# Swapping side chains on a small binder for the ribonuclease VapC

The target is the bacterial ribonuclease VapC: MKILLDTSVLIAAMVEAHPSHARALTWLKRARQDDVSAYIAAHTLAELYAVLTRLPVQPRISSTTALQLIQENVVSTFEIIASDGDEYKTLLVHLAQQGITGGATYDALIAHTAYRIQVDHLITFNERDFKAVYPDISDQILVP

The binder starts as this chain of 63 residues: RWIENGPPIKMSKKEAIAFLKKFLEENKDDPDAKIDSQYAEAVLKEVEASDDYFMFTGRLPVV

Here is the predicted structure of the unmutated complex.
């Protein structure tokens, strides 16, 4: 089974105080199973760090703690799918043709990555956002 | 197992609401804060349903 997890699920899985933690944690644990091929987009690493270091928890998560969380939960578990310059050029044409702007750009990047590698599931809490920017992935979206 | 992110912090309900609402107001037009704001809104809902205080735990899971 091929799965790709987005930032929303990974944040929920790594923060016990998150109201959706239990549902998200199940998928992080599944990602470690031998019968699962688990992926993230390379962009998700940067987004995870940015979100973890800004998240309104007390005490705030430090830079070193955020790095440790990402290394121990994400880098150790997932295959990281990078997009090269030509893939970004292709993505920009899609964005412009579909009228996708602003922050939705990154949702489109994630959905495009999931579609390109032919995942069985894109695991996210943000189903509406992904459907809006990349309808062709809709049947693969799984909300935890 | 988990990573400890400091001791648990207890806030009064009023303080916790103010903390989360301030975060949401400061980031309301920032698309880069979408996931942070989703977290803050979800926790705010739980705080509003709580009694007199809210406990911010310092535990961050590692699987």
């Amino acid at each position: 089974m091929k799965i790709l997890l987005d930032t929303s699920v990974l944040i929920a899985a790594m923060v016990e105080a998150h109201p959706s933690h239990a549902r998200a944690l199940t998928w992080l644990k599944r990602a470690r199973q031998d019968d699962v091929s688990a992926y993230i987009a390379a962009h998700t690493l940067a987004e995870l760090y940015a979100v973890l270091t800004r998240l309104p928890v007390q005490p705030r998560i430090s830079s070193t703690t955020a790095l440790q969380l990402i290394q121990e939960n994400v880098v150790s578990t997932f295959e990281i799918i990078a997009s090269d310059g030509d893939e970004y050029k292709t993505l920009l044409v899609h964005l412009a043709q579909q009228g996708i702007t602003g922050g939705a750009t990154y949702d489109a990047l994630i959905a495009h990555t999931a579609y390109r590698i032919q995942v069985d599931h894109l695991i996210t809490f943000n189903e509406r956002d992904f459907k809006a920017v990349y309808p062709d992935i809709s049947d693969q979206i799984l909300v935890p | 197992r988990w990573i400890e992110n400091g001791p648990p912090i207890k806030m009064s309900k009023k303080e916790a609401i103010a903390f989360l609402k301030k975060f949401l107001e400061e980031n309301k037009d920032d698309p880069d804060a979408k996931i942070d704001s989703q977290y803050a809104e979800a926790v705010l809902k739980e705080v509003e349903a709580s009694d007199d205080y809210f406990m911010f735990t310092g535990r961050l899971p590692v699987v």

The structures and the binding effects described here all come from computation; none has been measured.

## Strand 1 and its neighbors

Does the W2→Y variant weaken or strengthen the predicted association of the binder with the target?

W2 sits on the binder's first strand and has no steady contact with the target. The swap is predicted to do neither, so W2 stays. Y2 does gain a hydrogen bond to the target's E16, a sensible match between a polar hydroxyl and an acid. One added bond at this edge is apparently not enough to shift the prediction.

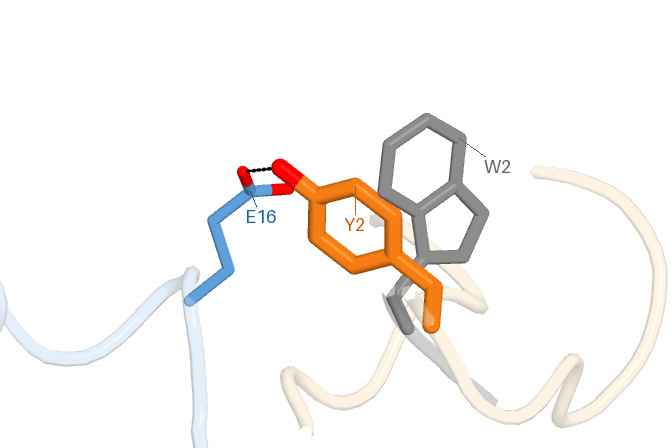
Close-up of W2→Y, with the old side chain in gray, the new one in orange and the target's E16 in blue. Dashes in these pictures mark polar contacts in a single prediction; only those that persist from model to model count as bonds in the text.

What's the likely effect of I3→V, M11→L and F19→Y together?

In the binder, I3 on strand 1 rests on the target's Q68 and L69, M11 on strand 2 rests on Q58, and F19 on helix 1 lies against P56 and Q58. Likely no real change in binding, and the best design so far is kept. V3 still covers Q68 and L69, while L11 only grazes Q58. Y19 holds its old contacts, and its side chain adds a hydrogen bond to the backbone of V57. The swaps are all mild and keep much of the nonpolar character, which may be why the prediction hardly moves.

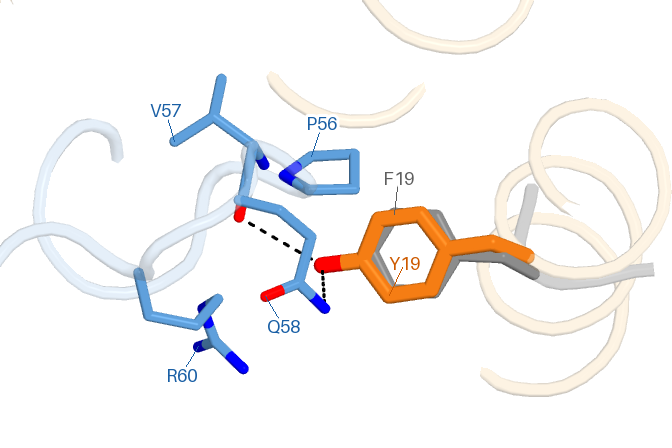
Close-up of F19→Y, with the target's P56, V57, Q58 and R60.

## The acidic loop and helix 2

If the D32→Q variant were made, would it be expected to lose grip on the target?

D32 lies in the loop before the binder's helix 2, where its backbone hydrogen-bonds to the target's R54. No, its predicted grip stays the same, and D32 remains. Q32 merely brushes R54, and the nearby binder residue D36 loses its salt bridge to R54 as well. Since D32's recorded bond comes from its backbone, its side chain may matter little here. D30, also on the binder, still offers R54 a negative charge.

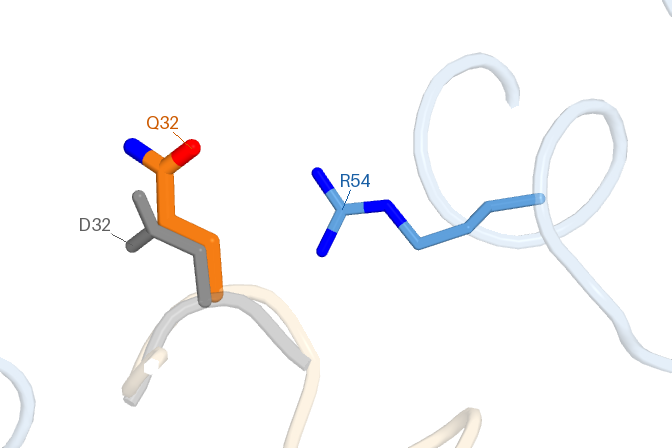
Close-up of D32→Q, with the target's R54.

Does the variant with K34→N, I35→T and D36→E weaken or strengthen the predicted association?

All three residues are on the binder's helix 2. K34 forms salt bridges with the target's D107 and D129. I35 nestles among T7, S8, I11 and V51. D36 touches V51, R54 and L55, pairs with R54's charge, and hydrogen-bonds through its side chain to the backbone of L55. The combination is predicted to weaken it, so none of the three is carried forward. N34 finds no steady partner, T35 keeps only I11 and V51, and E36 keeps its packing but neither of its polar links. Losing the positive charge that faces two acids probably contributes, though the step can't separate the three swaps.

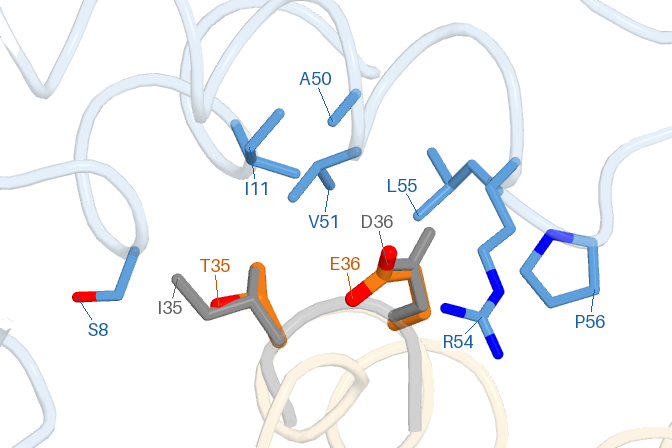
Close-up of D36→E and I35→T, with the target's S8, I11, A50, V51, R54, L55 and P56.

What's the likely effect of F23→K, D30→I, D32→Y and R59→K together?

F23, on the binder's helix 1, lies against the target's R54 and P56. D30 forms a salt bridge with R54, D32 bonds to R54 through its backbone, and R59 on strand 4 forms a salt bridge with E16. Likely a large loss in binding, so all four original residues stay. The model can't place this variant reliably, which leaves its new contacts unknown. One plausible factor is charge: around the positive R54, the binder gives up two acids and gains a lysine.

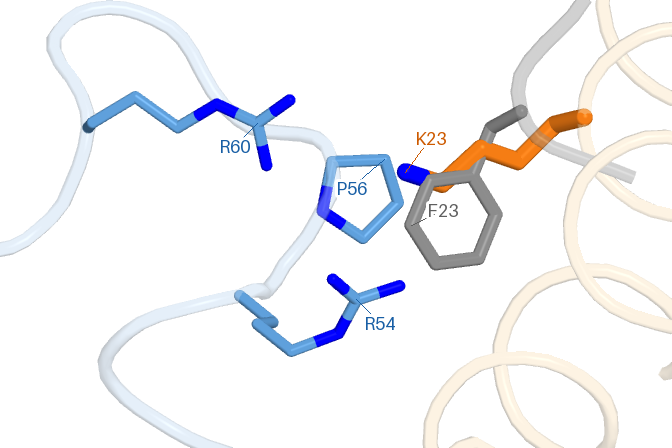
Close-up of F23→K, with the target's R54, P56 and R60.

## The N5 loop, strand 1 and the turn at G58

If the N5→G variant were made, would it be expected to lose grip on the target?

N5 is in a loop just after the binder's first strand. Its side chain hydrogen-bonds to the backbone of the target's P59 and also touches I61. No, its predicted grip stays the same, and N5 is kept. G5 has no side chain to replace those contacts and only skims P59. Elsewhere, the binder's R59 now pairs backbone to backbone with E16, while D32 and D36 let go of R54. The prediction seems to tolerate the loss of N5's side chain on its own.

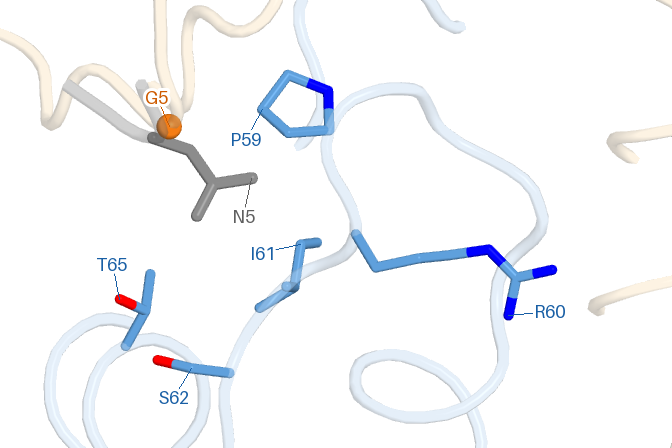
Close-up of N5→G, with the target's P59, R60, I61, S62 and T65.

Does the I3→M variant weaken or strengthen the predicted association of the binder with the target?

I3 on the binder's first strand covers the target's Q68 and L69. The swap is predicted to do neither, so I3 stays. M3 keeps both neighbors and reaches T65 too. One flexible nonpolar side chain has replaced another, which fits the flat result. The same shifts appear elsewhere as with N5→G: R59 gains its backbone pairing with E16, and D32 and D36 lose R54.

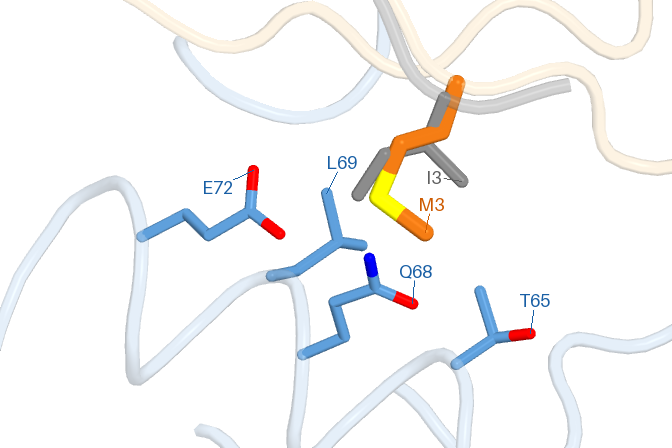
Close-up of I3→M, with the target's T65, Q68, L69 and E72.

What's the likely effect of G58→S?

G58 is in the loop leading into the binder's strand 4 and has no steady contact with the target. Likely a plain gain in binding, and S58 joins the best design so far. Yet S58 itself only skims the target's Q58 and P59. R59 next door gains backbone pairing with E16, but the same pairing appeared with N5→G and I3→M without any predicted gain. The contacts therefore don't explain this result. Serine is usually less flexible than glycine, so a steadier loop is possible but unproven.

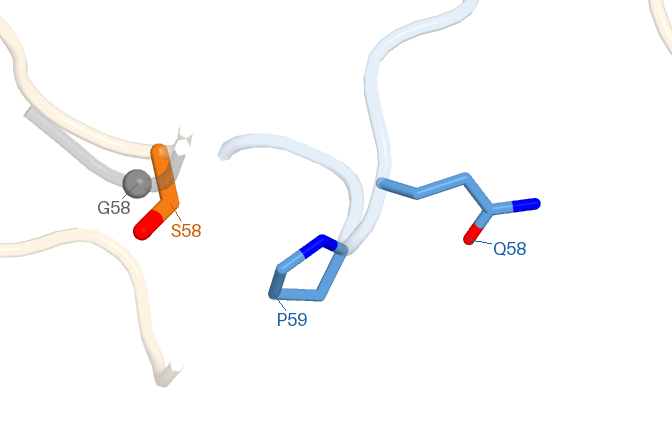
Close-up of G58→S, with the target's Q58 and P59.

## Helix 1, helix 2 and strand 4 together

If the variant with F23→A, E46→V, L60→A and P61→V were made, would it be expected to lose grip on the target?

On the binder's helices, F23 lies against the target's R54 and P56, and E46 rests on P19. On strand 4, L60 covers V15, I61 and L69. P61 touches M14, V15, E16 and H21, and its backbone bonds to N73. Yes, its predicted grip would loosen greatly, and the best design so far is unchanged. A23 keeps only P56, V46 hardly meets P19, A60 keeps only L69, and V61 packs only on M14, though its backbone pairs with M14 and still bonds to N73. Smaller side chains at 23 and 60 probably bury less nonpolar surface, but the four swaps can't be untangled.

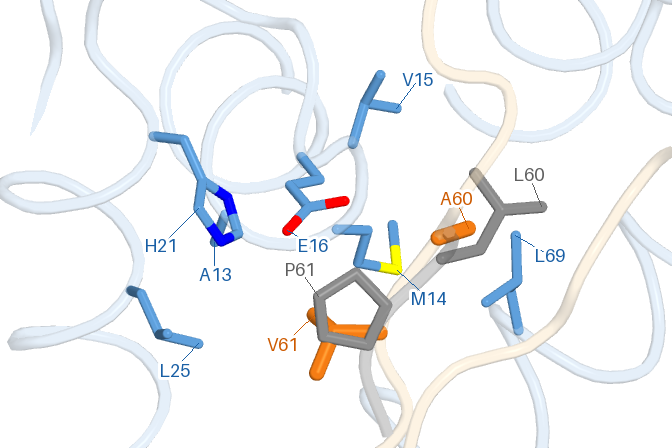
Close-up of P61→V and L60→A, with the target's A13, M14, V15, E16, H21, L25 and L69.

Does the variant with F19→Y, Q38→M and L60→E weaken or strengthen the predicted association?

F19 rests on the target's P56 and Q58, Q38 on the binder's helix 2 hydrogen-bonds to N126, and L60 sits among V15, I61 and L69. The combination is predicted to weaken it severely, so all three original residues remain. No dependable pose emerges, so the new contacts can't be read. F19→Y was part of an earlier step with no real change, which makes it a less likely cause. A charged glutamate facing the nonpolar neighbors of L60 is a more plausible one.

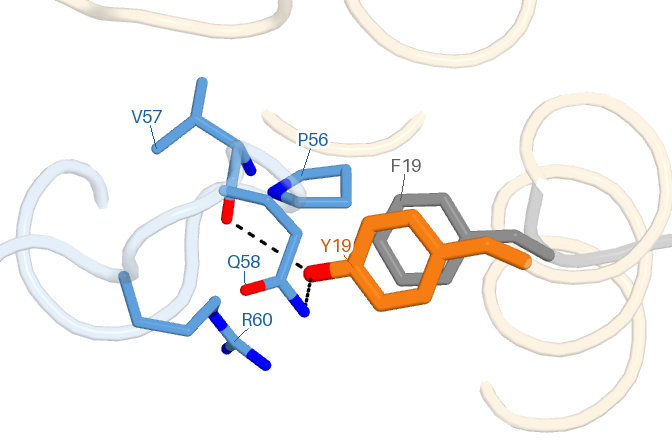
Close-up of F19→Y, with the target's P56, V57, Q58 and R60.

What's the likely effect of I3→L, F23→Q and D30→E together?

I3 covers the target's Q68 and L69, F23 lies against R54 and P56, and D30 forms a salt bridge with R54. Likely a loss in binding, and none of the swaps is kept. L3 holds the same two neighbors as before. Q23 stays on P56 and adds a hydrogen bond to R60. E30 has the right charge but no steady contact, while the binder's D32 takes up a salt bridge with R54. Replacing a large aromatic ring with a polar side chain at 23 may cost more than the new bond returns.

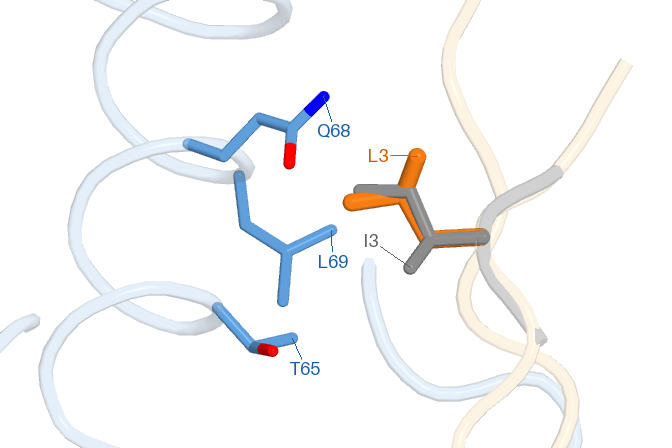
Close-up of I3→L, with the target's T65, Q68 and L69.

If the variant with I9→V, D32→G, I35→T and Y39→F were made, would it be expected to lose grip on the target?

I9 on the binder's strand 2 touches the target's Q58 and P59, and D32 bonds to R54 through its backbone. On helix 2, I35 packs among T7, S8, I11 and V51, and Y39 lies across H18, L55, P56 and V57. No, its predicted grip stays about the same, and the original four remain. V9 loses P59, G32 has no steady contact, and T35 loses S8. F39 keeps all of Y39's neighbors and adds V15 and A17. An aromatic ring at 39 is preserved, which may help offset the losses elsewhere.

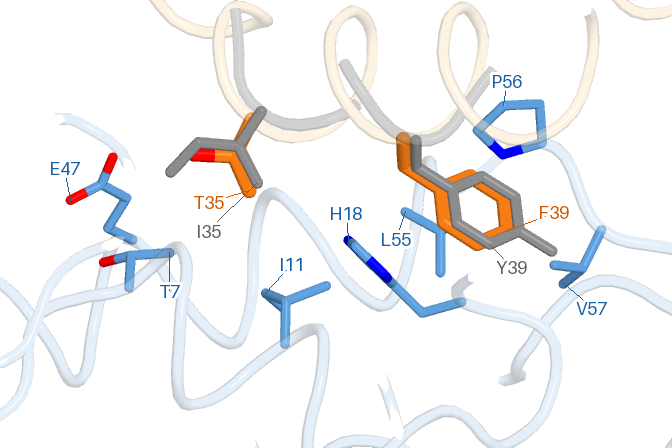
Close-up of Y39→F and I35→T, with the target's T7, I11, H18, E47, L55, P56 and V57.

## From the N5 loop to the end of strand 4

Does the variant with N5→Y, G6→A, I9→L and Y39→T weaken or strengthen the predicted association?

N5's side chain bonds to the backbone of the target's P59 and touches I61, while G6 only brushes P59. I9 rests on Q58 and P59, and Y39 covers H18, L55, P56 and V57. The combination is predicted to weaken it severely, and nothing is carried forward. Its placement is too uncertain to show what the new residues touch. Removing N5's side chain alone made no real difference, so that loss is a poor explanation by itself. Threonine's lack of an aromatic ring at 39 is one possible contributor.

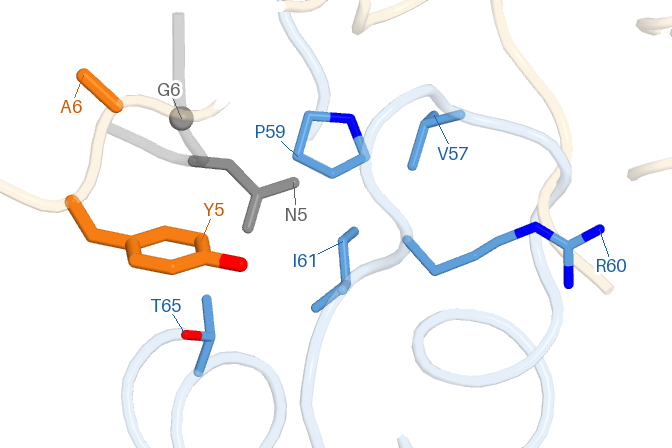
Close-up of N5→Y and G6→A, the variant laid onto the earlier design's pose, with the target's V57, P59, R60, I61 and T65.

What's the likely effect of F23→T, A33→D, V43→A and P61→G together?

F23 lies against the target's R54 and P56, A33 in the binder's loop just grazes R54, and V43 on helix 2 rests on P19. P61 touches M14, V15, E16 and H21, with its backbone bonded to N73. Likely a large loss in binding, so the best design so far stands. Again the model offers no reliable pose. Three of the swaps shrink side chains that touched the target, so lost nonpolar contact is a reasonable suspicion, with no way to say which one matters most.

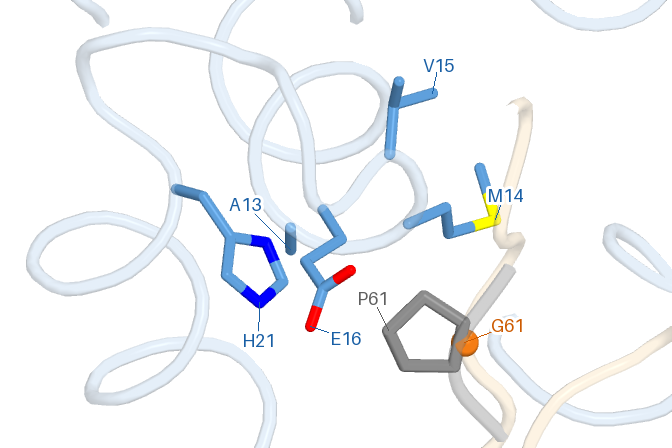
Close-up of P61→G, with the target's A13, M14, V15, E16 and H21.

If the variant with K34→R, A42→L, T57→S and P61→Y were made, would it be expected to lose grip on the target?

K34 forms salt bridges with the target's D107 and D129, and A42 on helix 2 rests on P19. T57 in the loop only grazes A17 and Q58, and P61 contacts M14, V15, E16 and H21. No, its predicted grip would plainly tighten, and all four swaps join the best design so far. R34 keeps both salt bridges and L42 keeps P19. S57 hydrogen-bonds to E16 and rests on A17. Y61 packs on M14 and L25, pairs with M14 backbone to backbone, and keeps its backbone bond to N73. The larger L42 and Y61 offer more nonpolar surface, a likely but shared part of the gain.

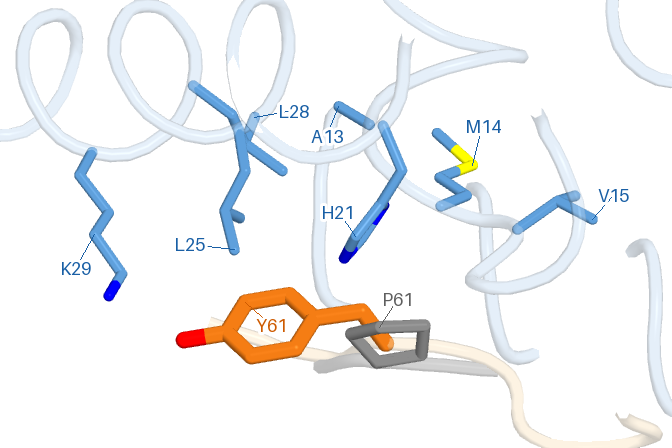
Close-up of P61→Y, with the target's A13, M14, V15, H21, L25, L28 and K29.

Does the variant with I35→A, D36→G, L60→V and V63→Q weaken or strengthen the predicted association?

I35 packs among the target's T7, S8, I11 and V51. D36 touches V51, R54 and L55, and its side chain bonds to L55's backbone. L60 covers V15, I61 and L69. V63, at the binder's tail, rests on L28 and R32, with its backbone bonded to N73. The combination is predicted to weaken it, so the four are not kept. A35 retains only V51, G36 scarcely touches the target, and V60 retains only L69. Q63 keeps its contacts and adds packing on N73. Trimming the side chains at 35, 36 and 60 probably leaves less contact than before.

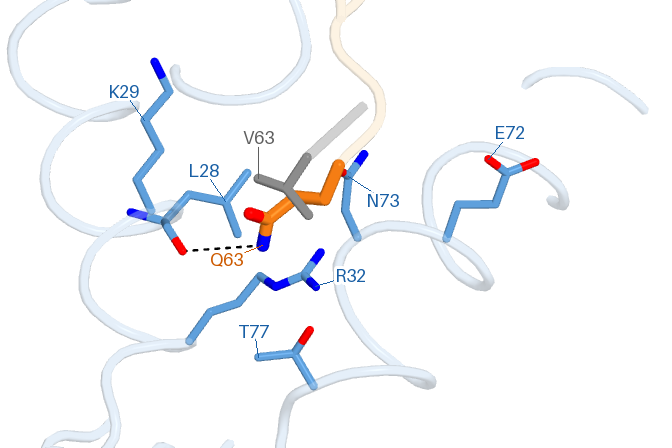
Close-up of V63→Q, with the target's L28, K29, R32, E72, N73 and T77.

## Strand 1, helix 2 and the E16 contact

What's the likely effect of W2→Y, D36→E and E46→R together?

In the best design so far, W2 now rests on the target's E16 and H21. D36 packs on V51, R54 and L55 and bonds to L55's backbone, and E46 rests on P19. Likely a plain gain in binding, and all three swaps are carried forward. Y2 keeps E16 and H21 and adds a hydrogen bond to H21. E36 keeps its packing but not the bond to L55, and R46 stays on P19. Tyrosine's mix of ring and hydroxyl suits position 2 in this setting, but the gain belongs to the set, since W2→Y alone did nothing for the starting design.

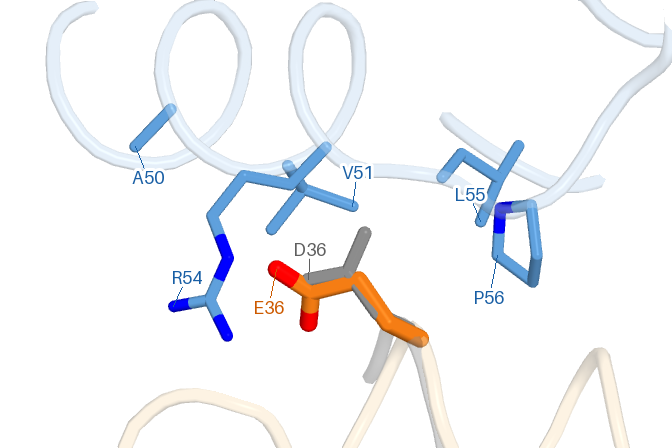
Close-up of D36→E, with the target's A50, V51, R54, L55 and P56.

If the variant with N5→E, F23→M, V43→L and R59→I were made, would it be expected to lose grip on the target?

N5's side chain bonds to the backbone of the target's P59 and R60. F23 rests on P56 and V43 on P19. R59 packs on E16, pairs with it backbone to backbone, and forms a salt bridge with it. Yes, its predicted grip would loosen greatly, and none of the four is kept. E5 gains hydrogen bonds to S62 and T65, and M23 keeps P56, but L43 leaves P19. I59 keeps the packing and backbone pairing yet has no charge to answer E16, a probable part of the loss.

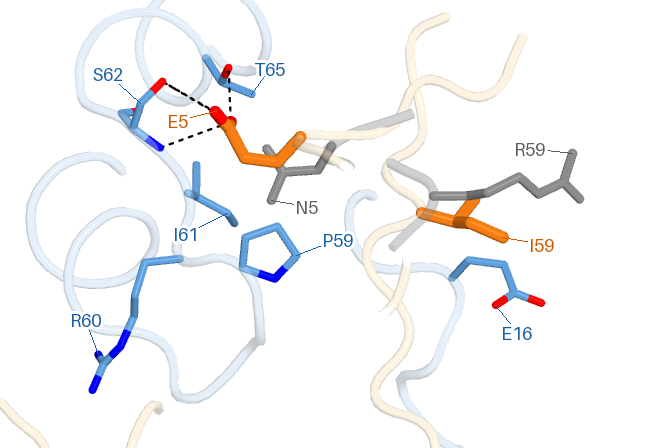
Close-up of N5→E and R59→I, with the target's E16, P59, R60, I61, S62 and T65.

The best design overall carries W2→Y, K34→R, D36→E, A42→L, E46→R, T57→S, G58→S and P61→Y, and is predicted to bind far better than the start: RYIENGPPIKMSKKEAIAFLKKFLEENKDDPDARIESQYAELVLKRVEASDDYFMFSSRLYVV

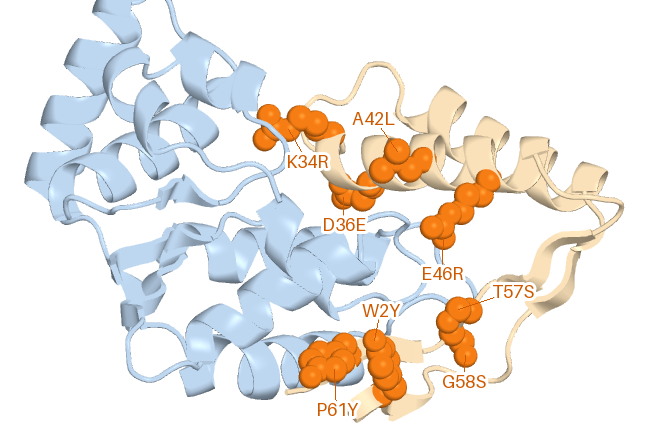
The whole final complex, with the target in pale blue, the binder in pale orange, and the side chains that differ from the start as orange spheres.

## What this target wants from a binder

The predictions favor a nonpolar core with well-placed charges around it. On the binder's strand 4, leucine at 60 suits the target's V15, I61 and L69; every step that replaced it fared worse, always alongside other swaps. Tyrosine at 61 is favored near M14, L25 and L28, while valine and glycine there appeared only in losing sets. Phenylalanine at 23 is worth keeping against P56, since all five replacements came in losing combinations. At 39, an aromatic residue is the safer choice.

Charge should answer charge. A positive residue at 34 faces D107 and D129, arginine at 59 faces E16, and aspartate at 30 faces R54. At 36, glutamate appeared in both a losing and a winning set, so its company matters; glycine there appeared only in a losing one.

Some places are forgiving. Position 3 accepts methionine, position 32 accepts glutamine, and position 5 accepts even glycine, each tested alone with no real predicted change. Serine at 58 is the only single swap predicted to help, for reasons the contacts don't reveal.

What to avoid, then, is shrinking several buried side chains at once, placing a charge among the nonpolar neighbors of L60, or giving up the charges that face D107, D129 and E16. New contacts alone are no guarantee: the glutamate at 5 made several, in a set still predicted to bind far worse.